The target is a putative pterin-4-alpha-carbinolamine dehydratase from an Actinomycetota bacterium. Its binding site comprises an exposed strand edge, the face of an adjacent helix and nearby loops.

Target sequence: MRYTPLDDEAARALPQLADWNIGDGSISREFQLRSFAVIADFVRDVISASDRLDHHPDIDIRYPNRVFIRVTTHAVGGLSTHDVELATEIDSISRRV

Starting binder, an 86-residue miniprotein: GEEEEEDEENYFRIRFRFDGKPPLTFKLPRNSLFFQEYDFDEFLEEMLREMEEKYGDLDEEFKEEFEELKKEFEEELKEYEEEKRQ

Predicted starting complex, target first:
């Protein structure tokens, strides 16, 4: 299966990742949401999108209202364009919840 | 055959952190369509069960806090469902 690798410096140049922390072959972002119910909706929607894209993040639920998301592509030992696609979708989900 | 190297390729991780307690890590299979139907309540029940299994008996204060969390989630979900039906 083919992944298009993306080094960290190239990832930092992408406007889609402006709100994400980039380093060590991964991208990450913490979302502070309004309530735990919103976290439940967010995580559910993130998992659904991840299944659809066949690319899944690490999800760290921090009670009561924070979620830390980390995305990487294990097959290439770093970032790929799939990470950017998933991050873009996660940002969209965060605006809808 | 051995499956140790395939864990990271076939699963993703959800970690849950509750203040003052060790974090729990769940490995979920990719294509977990299960969550698409609002099964988060079942996920919380599994988390509590695994906490008891891995860390032994949980103290009563933590169990009460976790039950309040589940109750609050059920109340918010009920409000969400009523709002959606309008």
């Amino acid at each position: 299966m083919r992944y298009t690798p993306l080094d960290d410096e190239a990832a930092r140049a992408l406007p889609q990742l402006a709100d994400w922390n980039i380093g060590d072959g991964s991208i990450s972002r913490e979302f502070q949401l309004r309530s735990f119910a919103v976290i439940a909706d967010f995580v559910r929607d993130v998992i659904s999108a991840s299944d659809r894209l066949d690319h899944h993040p690490d999800i760290d639920i921090r009670y009561p209202n924070r979620v830390f998301i980390r995305v990487t592509t294990h097959a290439v030992g770093g970032l790929s364009t799939h990470d950017v696609e998933l991050a873009t979708e996660i940002d969209s989900i965060s605006r809808r919840v | 055959g051995e499956e140790e190297e395939e864990d990271e390729e076939n699963y993703f991780r959800i970690r849950f952190r509750f203040d003052g307690k060790p974090p729990l890590t769940f490995k979920l299979p990719r294509n977990s369509l299960f969550f698409q139907e609002y099964d988060f309540d079942e996920f919380l029940e599994e988390m509590l069960r695994e906490m008891e299994e891995k860390y032994g008996d949980l103290d009563e204060e933590f169990k009460e806090e976790f039950e309040e969390l589940k109750k609050e989630f059920e109340e918010e979900l009920k409000e969400y469902e009523e709002e959606k039906r309008q």

Every structure here is a model, and every effect on binding is computed rather than measured. At the start, the binder's first strand pairs with target Ile59, Ile61 and Tyr63, while its third helix lies against target Phe36 and Ala40. Mutations are always in the binder, and each variant is compared with the parent sequence, the best design so far.

Under Phe18Tyr+Asn31Ile+Phe40Glu, predicted binding is essentially unaffected. Tyr18 keeps the loop's contact with target Tyr63, and Ile31 retains the backbone hydrogen bond to target Asp51 while adding packing there. Glu40, in the second helix, gives up target Ala40. The pose shifts and the first helix reaches target His74, so gains and losses may cancel. The parent stays.

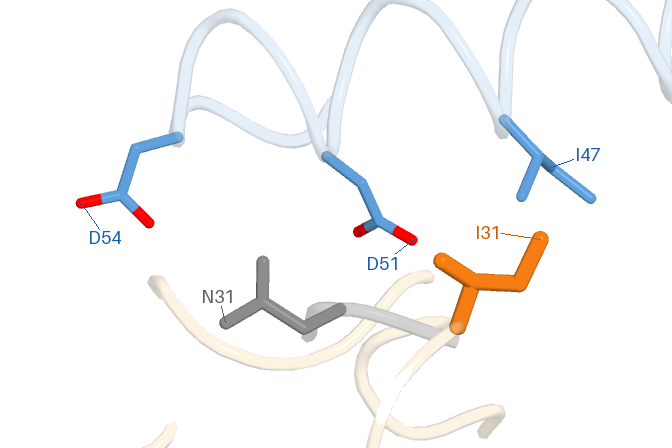
Asn31Ile near target Ile47, Asp51 and Asp54, with the old side chain gray, the new one orange and target residues blue. Here and below, any dashes link polar atoms that lie close in one sampled model; the text follows the consensus of the predictions, so the two can differ.

Glu8Arg+Leu69Phe+Glu76Ser likely makes a far better binder than the parent. In the third helix, Leu69 touched target Phe36 and Tyr63, whereas Phe69 spreads over target Phe36, Ile39 and Ala40, a nonpolar patch suited to a broad ring. Glu76 hardly reached the target; Ser76 hydrogen-bonds to its Asp41 and packs against its Arg44. Position 8 has no steady contact either way. The helix changes plausibly matter most, though neither is isolated. This becomes the parent.

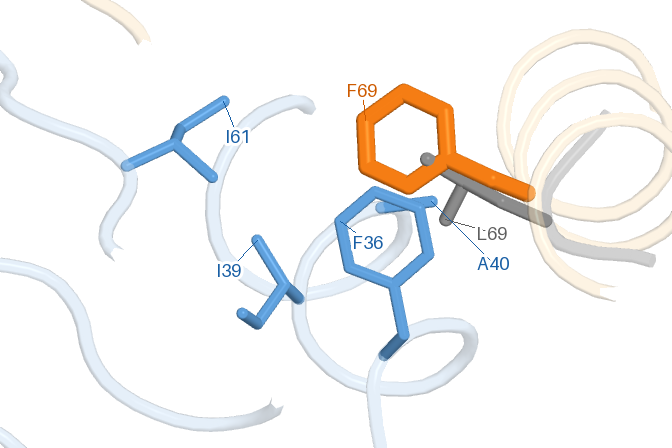
Leu69Phe beside target Phe36, Ile39, Ala40 and Ile61, with the old binder superposed on the new pose.

The Arg13Phe+Ser32Asp+Glu68Phe variant has weaker predicted binding than the parent. Phe13 hydrogen-bonds to target Ile59, but through the strand backbone, which needs no ring. Asp32 and Phe68 replace glancing contacts with no steady ones, and binder Leu33 and Phe62 lose packing. An acid near target Asp51 may also be unwelcome. The set is dropped.

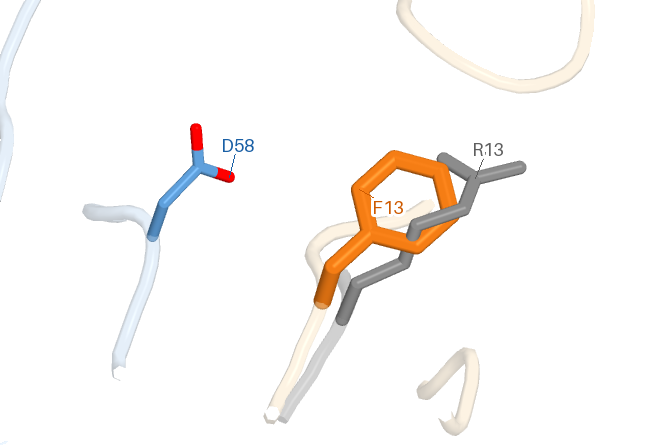
Arg13Phe beside target Asp58.

Scoring places Phe69Leu+Tyr80Lys+Lys84Arg below the parent in predicted binding. Leu69 falls back to target Phe36 and Tyr63, leaving Ile39 and Ala40, and binder Phe62 and Phe66 lose target Phe36. Lys80 gains a salt bridge to target Asp41 but sits near the like charge of target Arg44, while Arg84 has no steady partner. The result fits a preference for phenylalanine at 69 without proving it. The parent is kept.

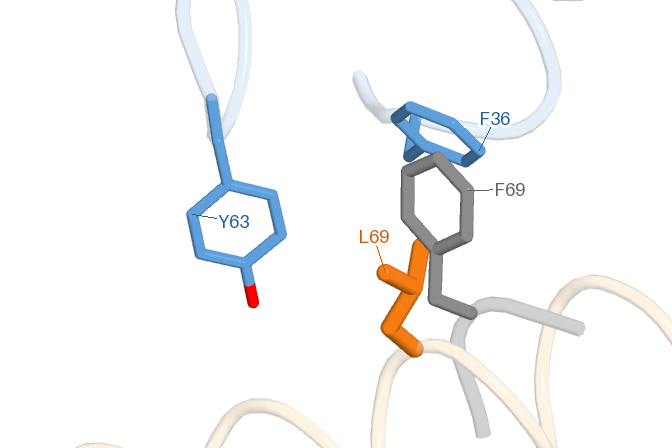
Phe69Leu beside target Phe36 and Tyr63, with the old binder superposed on the new pose.

With Phe73Glu+Leu77Ile+Tyr80Phe, modelled binding is far worse. Phe73 lay against target Arg44 and Ile47. Glu73 forms a salt bridge with that arginine, but loses the isoleucine and approaches the negative charge of target Asp41. Ile77 and Phe80 only brush target Arg44. The ion pair probably cannot repay the lost nonpolar packing, and the variant is discarded.

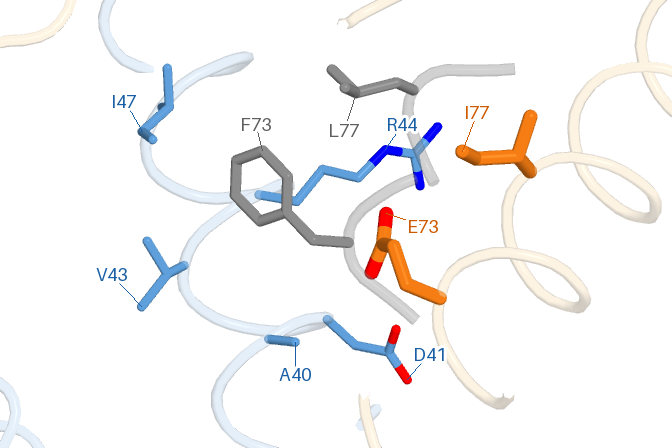
Phe73Glu and Leu77Ile near target Ala40, Asp41, Val43, Arg44 and Ile47.

Arg30Lys likely yields a better binder than the parent. This loop arginine made a salt bridge with target Asp54 and a hydrogen bond to target His56; lysine keeps only the packing on His56. Nearby, binder Leu33 gains a backbone hydrogen bond to target Asp51 as binder Phe34 lets go of it. These contacts do not readily explain the gain. Lys30 is carried forward.

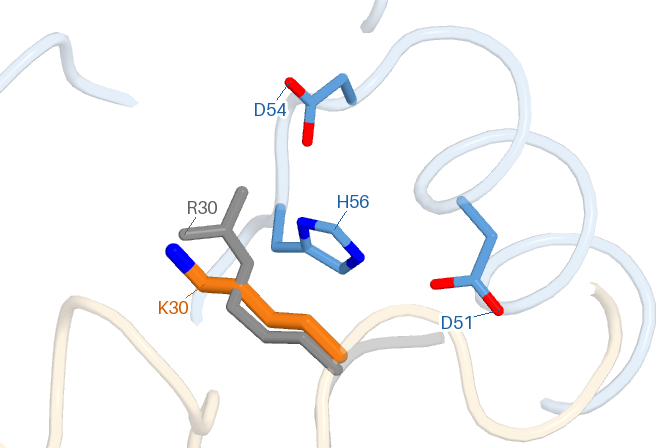
Arg30Lys near target Asp51, Asp54 and His56.

For Ser32Val+Glu72His+Glu74Ile, computed binding is stronger than the parent's. Glu72, in the third helix, sat close to target Asp41, acid against acid. His72 hydrogen-bonds to and packs against that aspartate while keeping target Ala37. Val32 loses a backbone hydrogen bond to target Asp51, Ile74 has no steady contact, and binder Phe12 extends to target Ser50, Asp51 and Pro57. Relief of repulsion is a plausible cause, though untested alone. All three enter the parent.

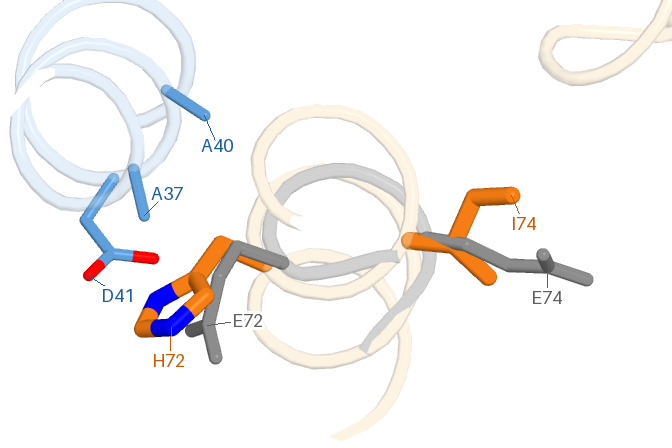
Glu72His and Glu74Ile near target Ala37, Ala40 and Asp41.

Phe73Leu scores below the parent for predicted binding. The ring spanned target Ala40, Arg44 and Ile47, whereas leucine reaches only Arg44, and binder Phe12 also loses some packing. Being nonpolar is apparently not enough here, and coverage of the target helix seems to count. Phe73 stays.

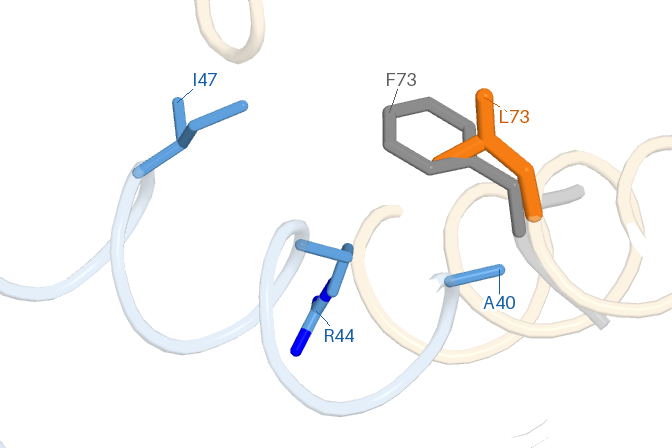
Phe73Leu against target Ala40, Arg44 and Ile47.

Under Phe12Met+Asn31Gly+Phe34Tyr, expected binding is about the same. Met12, on the first strand, holds target Ile47 and His56 and trades Ser50, Asp51 and Pro57 for Ile59. Gly31 preserves the hydrogen bond to target Asp51, as a backbone interaction allows. Phe34 only grazed target Ser48, while Tyr34 rests on Asp51. The parent is unchanged.

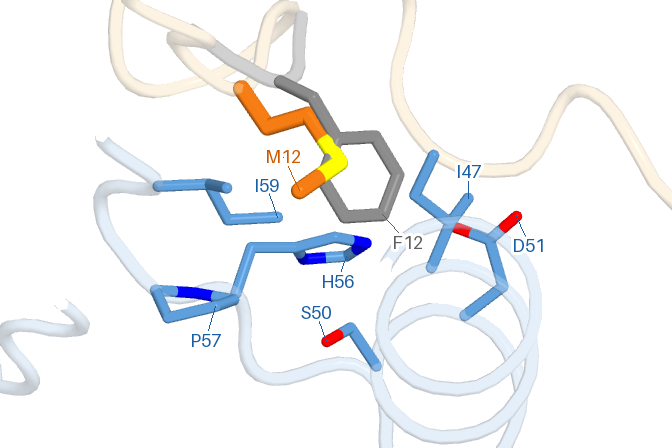
Phe12Met among target Ile47, Ser50, Asp51, His56, Pro57 and Ile59.

Asn31Gly+Phe62Gln+Lys84Leu likely gives a much poorer binder. Gly31 again keeps its backbone bond, and position 84 remains without steady contact. In the third helix, Phe62 packed on both target Phe36 and Tyr63, but Gln62 retains only the tyrosine. Binder Phe12 loses part of its reach too. Suspicion falls on the glutamine, and the set is dropped.

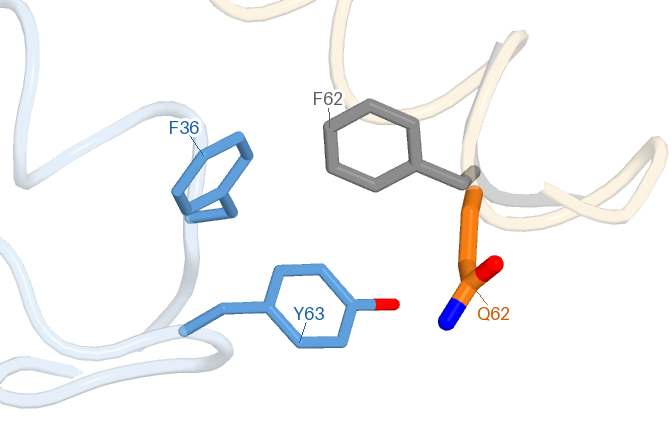
Phe62Gln beside target Phe36 and Tyr63.

The single mutant Phe62Gln has far weaker predicted binding than the parent, so this change suffices for a large loss. Glutamine leaves target Phe36 and scarcely touches Tyr63, and binder Phe12 again loses packing. A new salt bridge from binder Arg13 to target Asp58 does not compensate. A polar amide may be a poor partner for these two rings. Phe62 is retained.

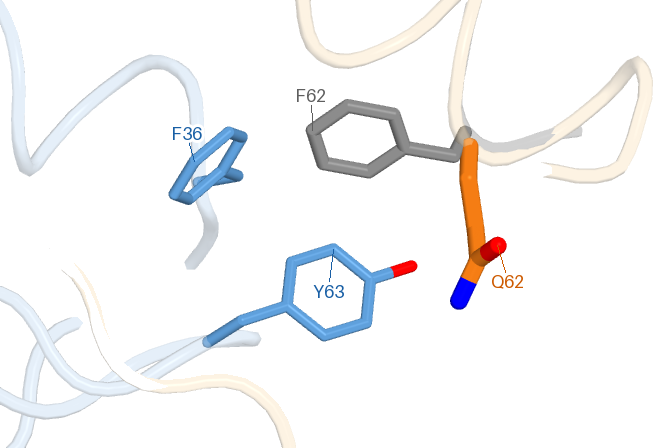
Phe62Gln as a single mutation, beside target Phe36 and Tyr63.

Scoring puts Leu33Phe+Glu65Gly+Phe73Leu far below the parent in predicted binding. Loop residue 33 keeps target Ile47 and swaps Ser48 for Arg44. Gly65 forfeits the glutamate's hydrogen bond and packing with target Tyr63, and glycine also tends to destabilize helices. Leu73 again reaches only target Arg44. The drop exceeds that of Phe73Leu alone, suggesting an added cost from one or both companions. None is kept.

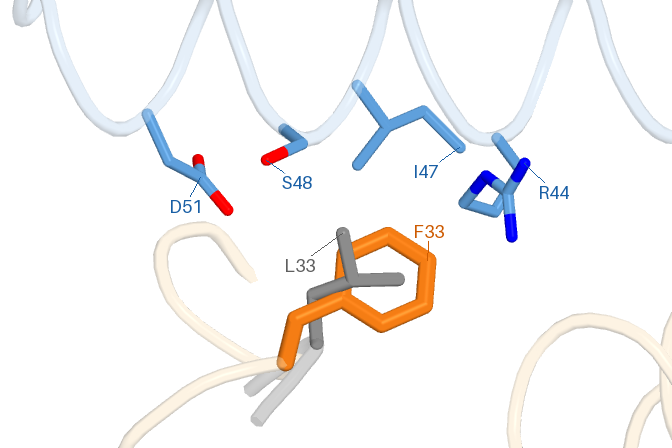
Leu33Phe near target Arg44, Ile47, Ser48 and Asp51.

With Phe12Met alone, modelled binding is essentially unaffected. Methionine again covers target Ile47, His56 and Ile59 while giving up Ser50, Asp51 and Pro57. A flexible nonpolar chain evidently serves about as well as a ring, so Phe12's extra contacts may be worth little. The parent stays.

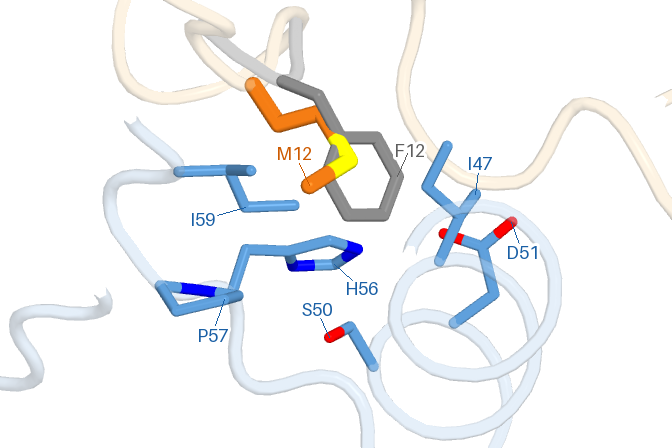
Phe12Met as a single mutation, among target Ile47, Ser50, Asp51, His56, Pro57 and Ile59.

Val32Leu+Phe62Ser+Phe73Ile is likely on par with the parent. Leu32, like valine, just grazes target Asp51. Ser62 leaves target Phe36, and Ile73 keeps only target Ala40. Binder Glu65 and Glu68 now pack on target Phe36, which may compensate, but the contacts do not fully explain the tolerance. Neither phenylalanine is therefore indispensable in every context. The parent is kept.

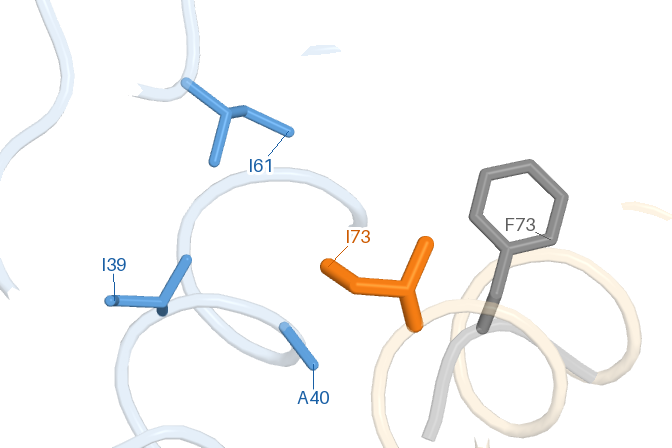
Phe73Ile near target Ile39, Ala40 and Ile61, with the old binder superposed on the new pose.

For Arg15His+Phe34Trp+Phe69His, computed binding is far weaker than the parent's. His15 preserves the strand's backbone bonds and its packing on target Asp60, and Trp34 gains target Ile47. His69 keeps target Phe36 and hydrogen-bonds to Tyr63, but abandons Ile39 and Ala40, as leucine did. The pose shifts. Uncovering that nonpolar patch is a plausible, unisolated cause, and the variant is discarded.

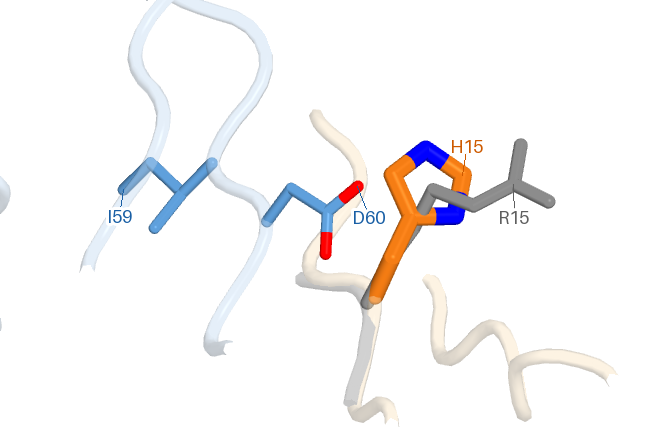
Arg15His beside target Ile59 and Asp60.

Phe16Ile ranks below the parent in predicted binding. From the first strand, phenylalanine touched target Phe36, Ile61 and Tyr63. Isoleucine keeps the first two but loses the tyrosine, probably because it is too short to bridge all three. Phe16 stays.

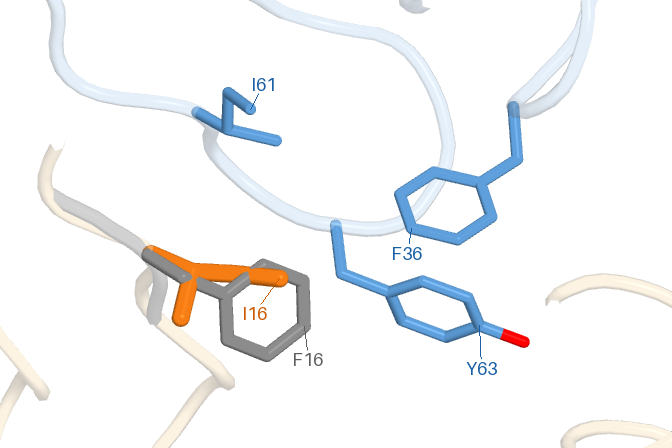
Phe16Ile against target Phe36, Ile61 and Tyr63.

The best design overall carries Glu8Arg+Arg30Lys+Ser32Val+Leu69Phe+Glu72His+Glu74Ile+Glu76Ser and is predicted, with a confidently modelled interface, to bind far better than the start. In this model, Arg8 also reaches target Asp58 and His74.

Final sequence: GEEEEEDRENYFRIRFRFDGKPPLTFKLPKNVLFFQEYDFDEFLEEMLREMEEKYGDLDEEFKEEFEEFKKHFIESLKEYEEEKRQ

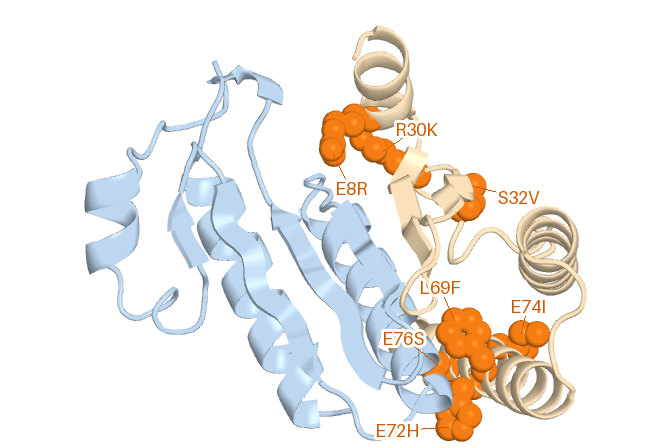
The final complex, with the target pale blue, the binder pale orange and side chains that differ from the start as orange spheres.

The predictions favor a binder that pairs its backbone at 13, 15 and 17 with the target's strand edge and covers the neighboring nonpolar surface. Phe16 and Phe62 suit target Phe36 and Tyr63, Phe69 suits target Phe36, Ile39 and Ala40, and Phe73 suits target Ala40, Arg44 and Ile47. Position 12 accepts phenylalanine or methionine, loop position 31 appears tolerant, and lysine is preferred to arginine at 30. Near target Asp41, the better designs carry neutral hydrogen-bonding side chains, His72 and Ser76, in place of glutamates.

The models disfavor isoleucine at 16, glutamine at 62 and leucine at 73, although Ser62 and Ile73 are tolerated together alongside Leu32. Combined mutations also argue, less directly, against leucine or histidine at 69, removing Glu65's bond to target Tyr63, and trading nonpolar packing for a salt bridge.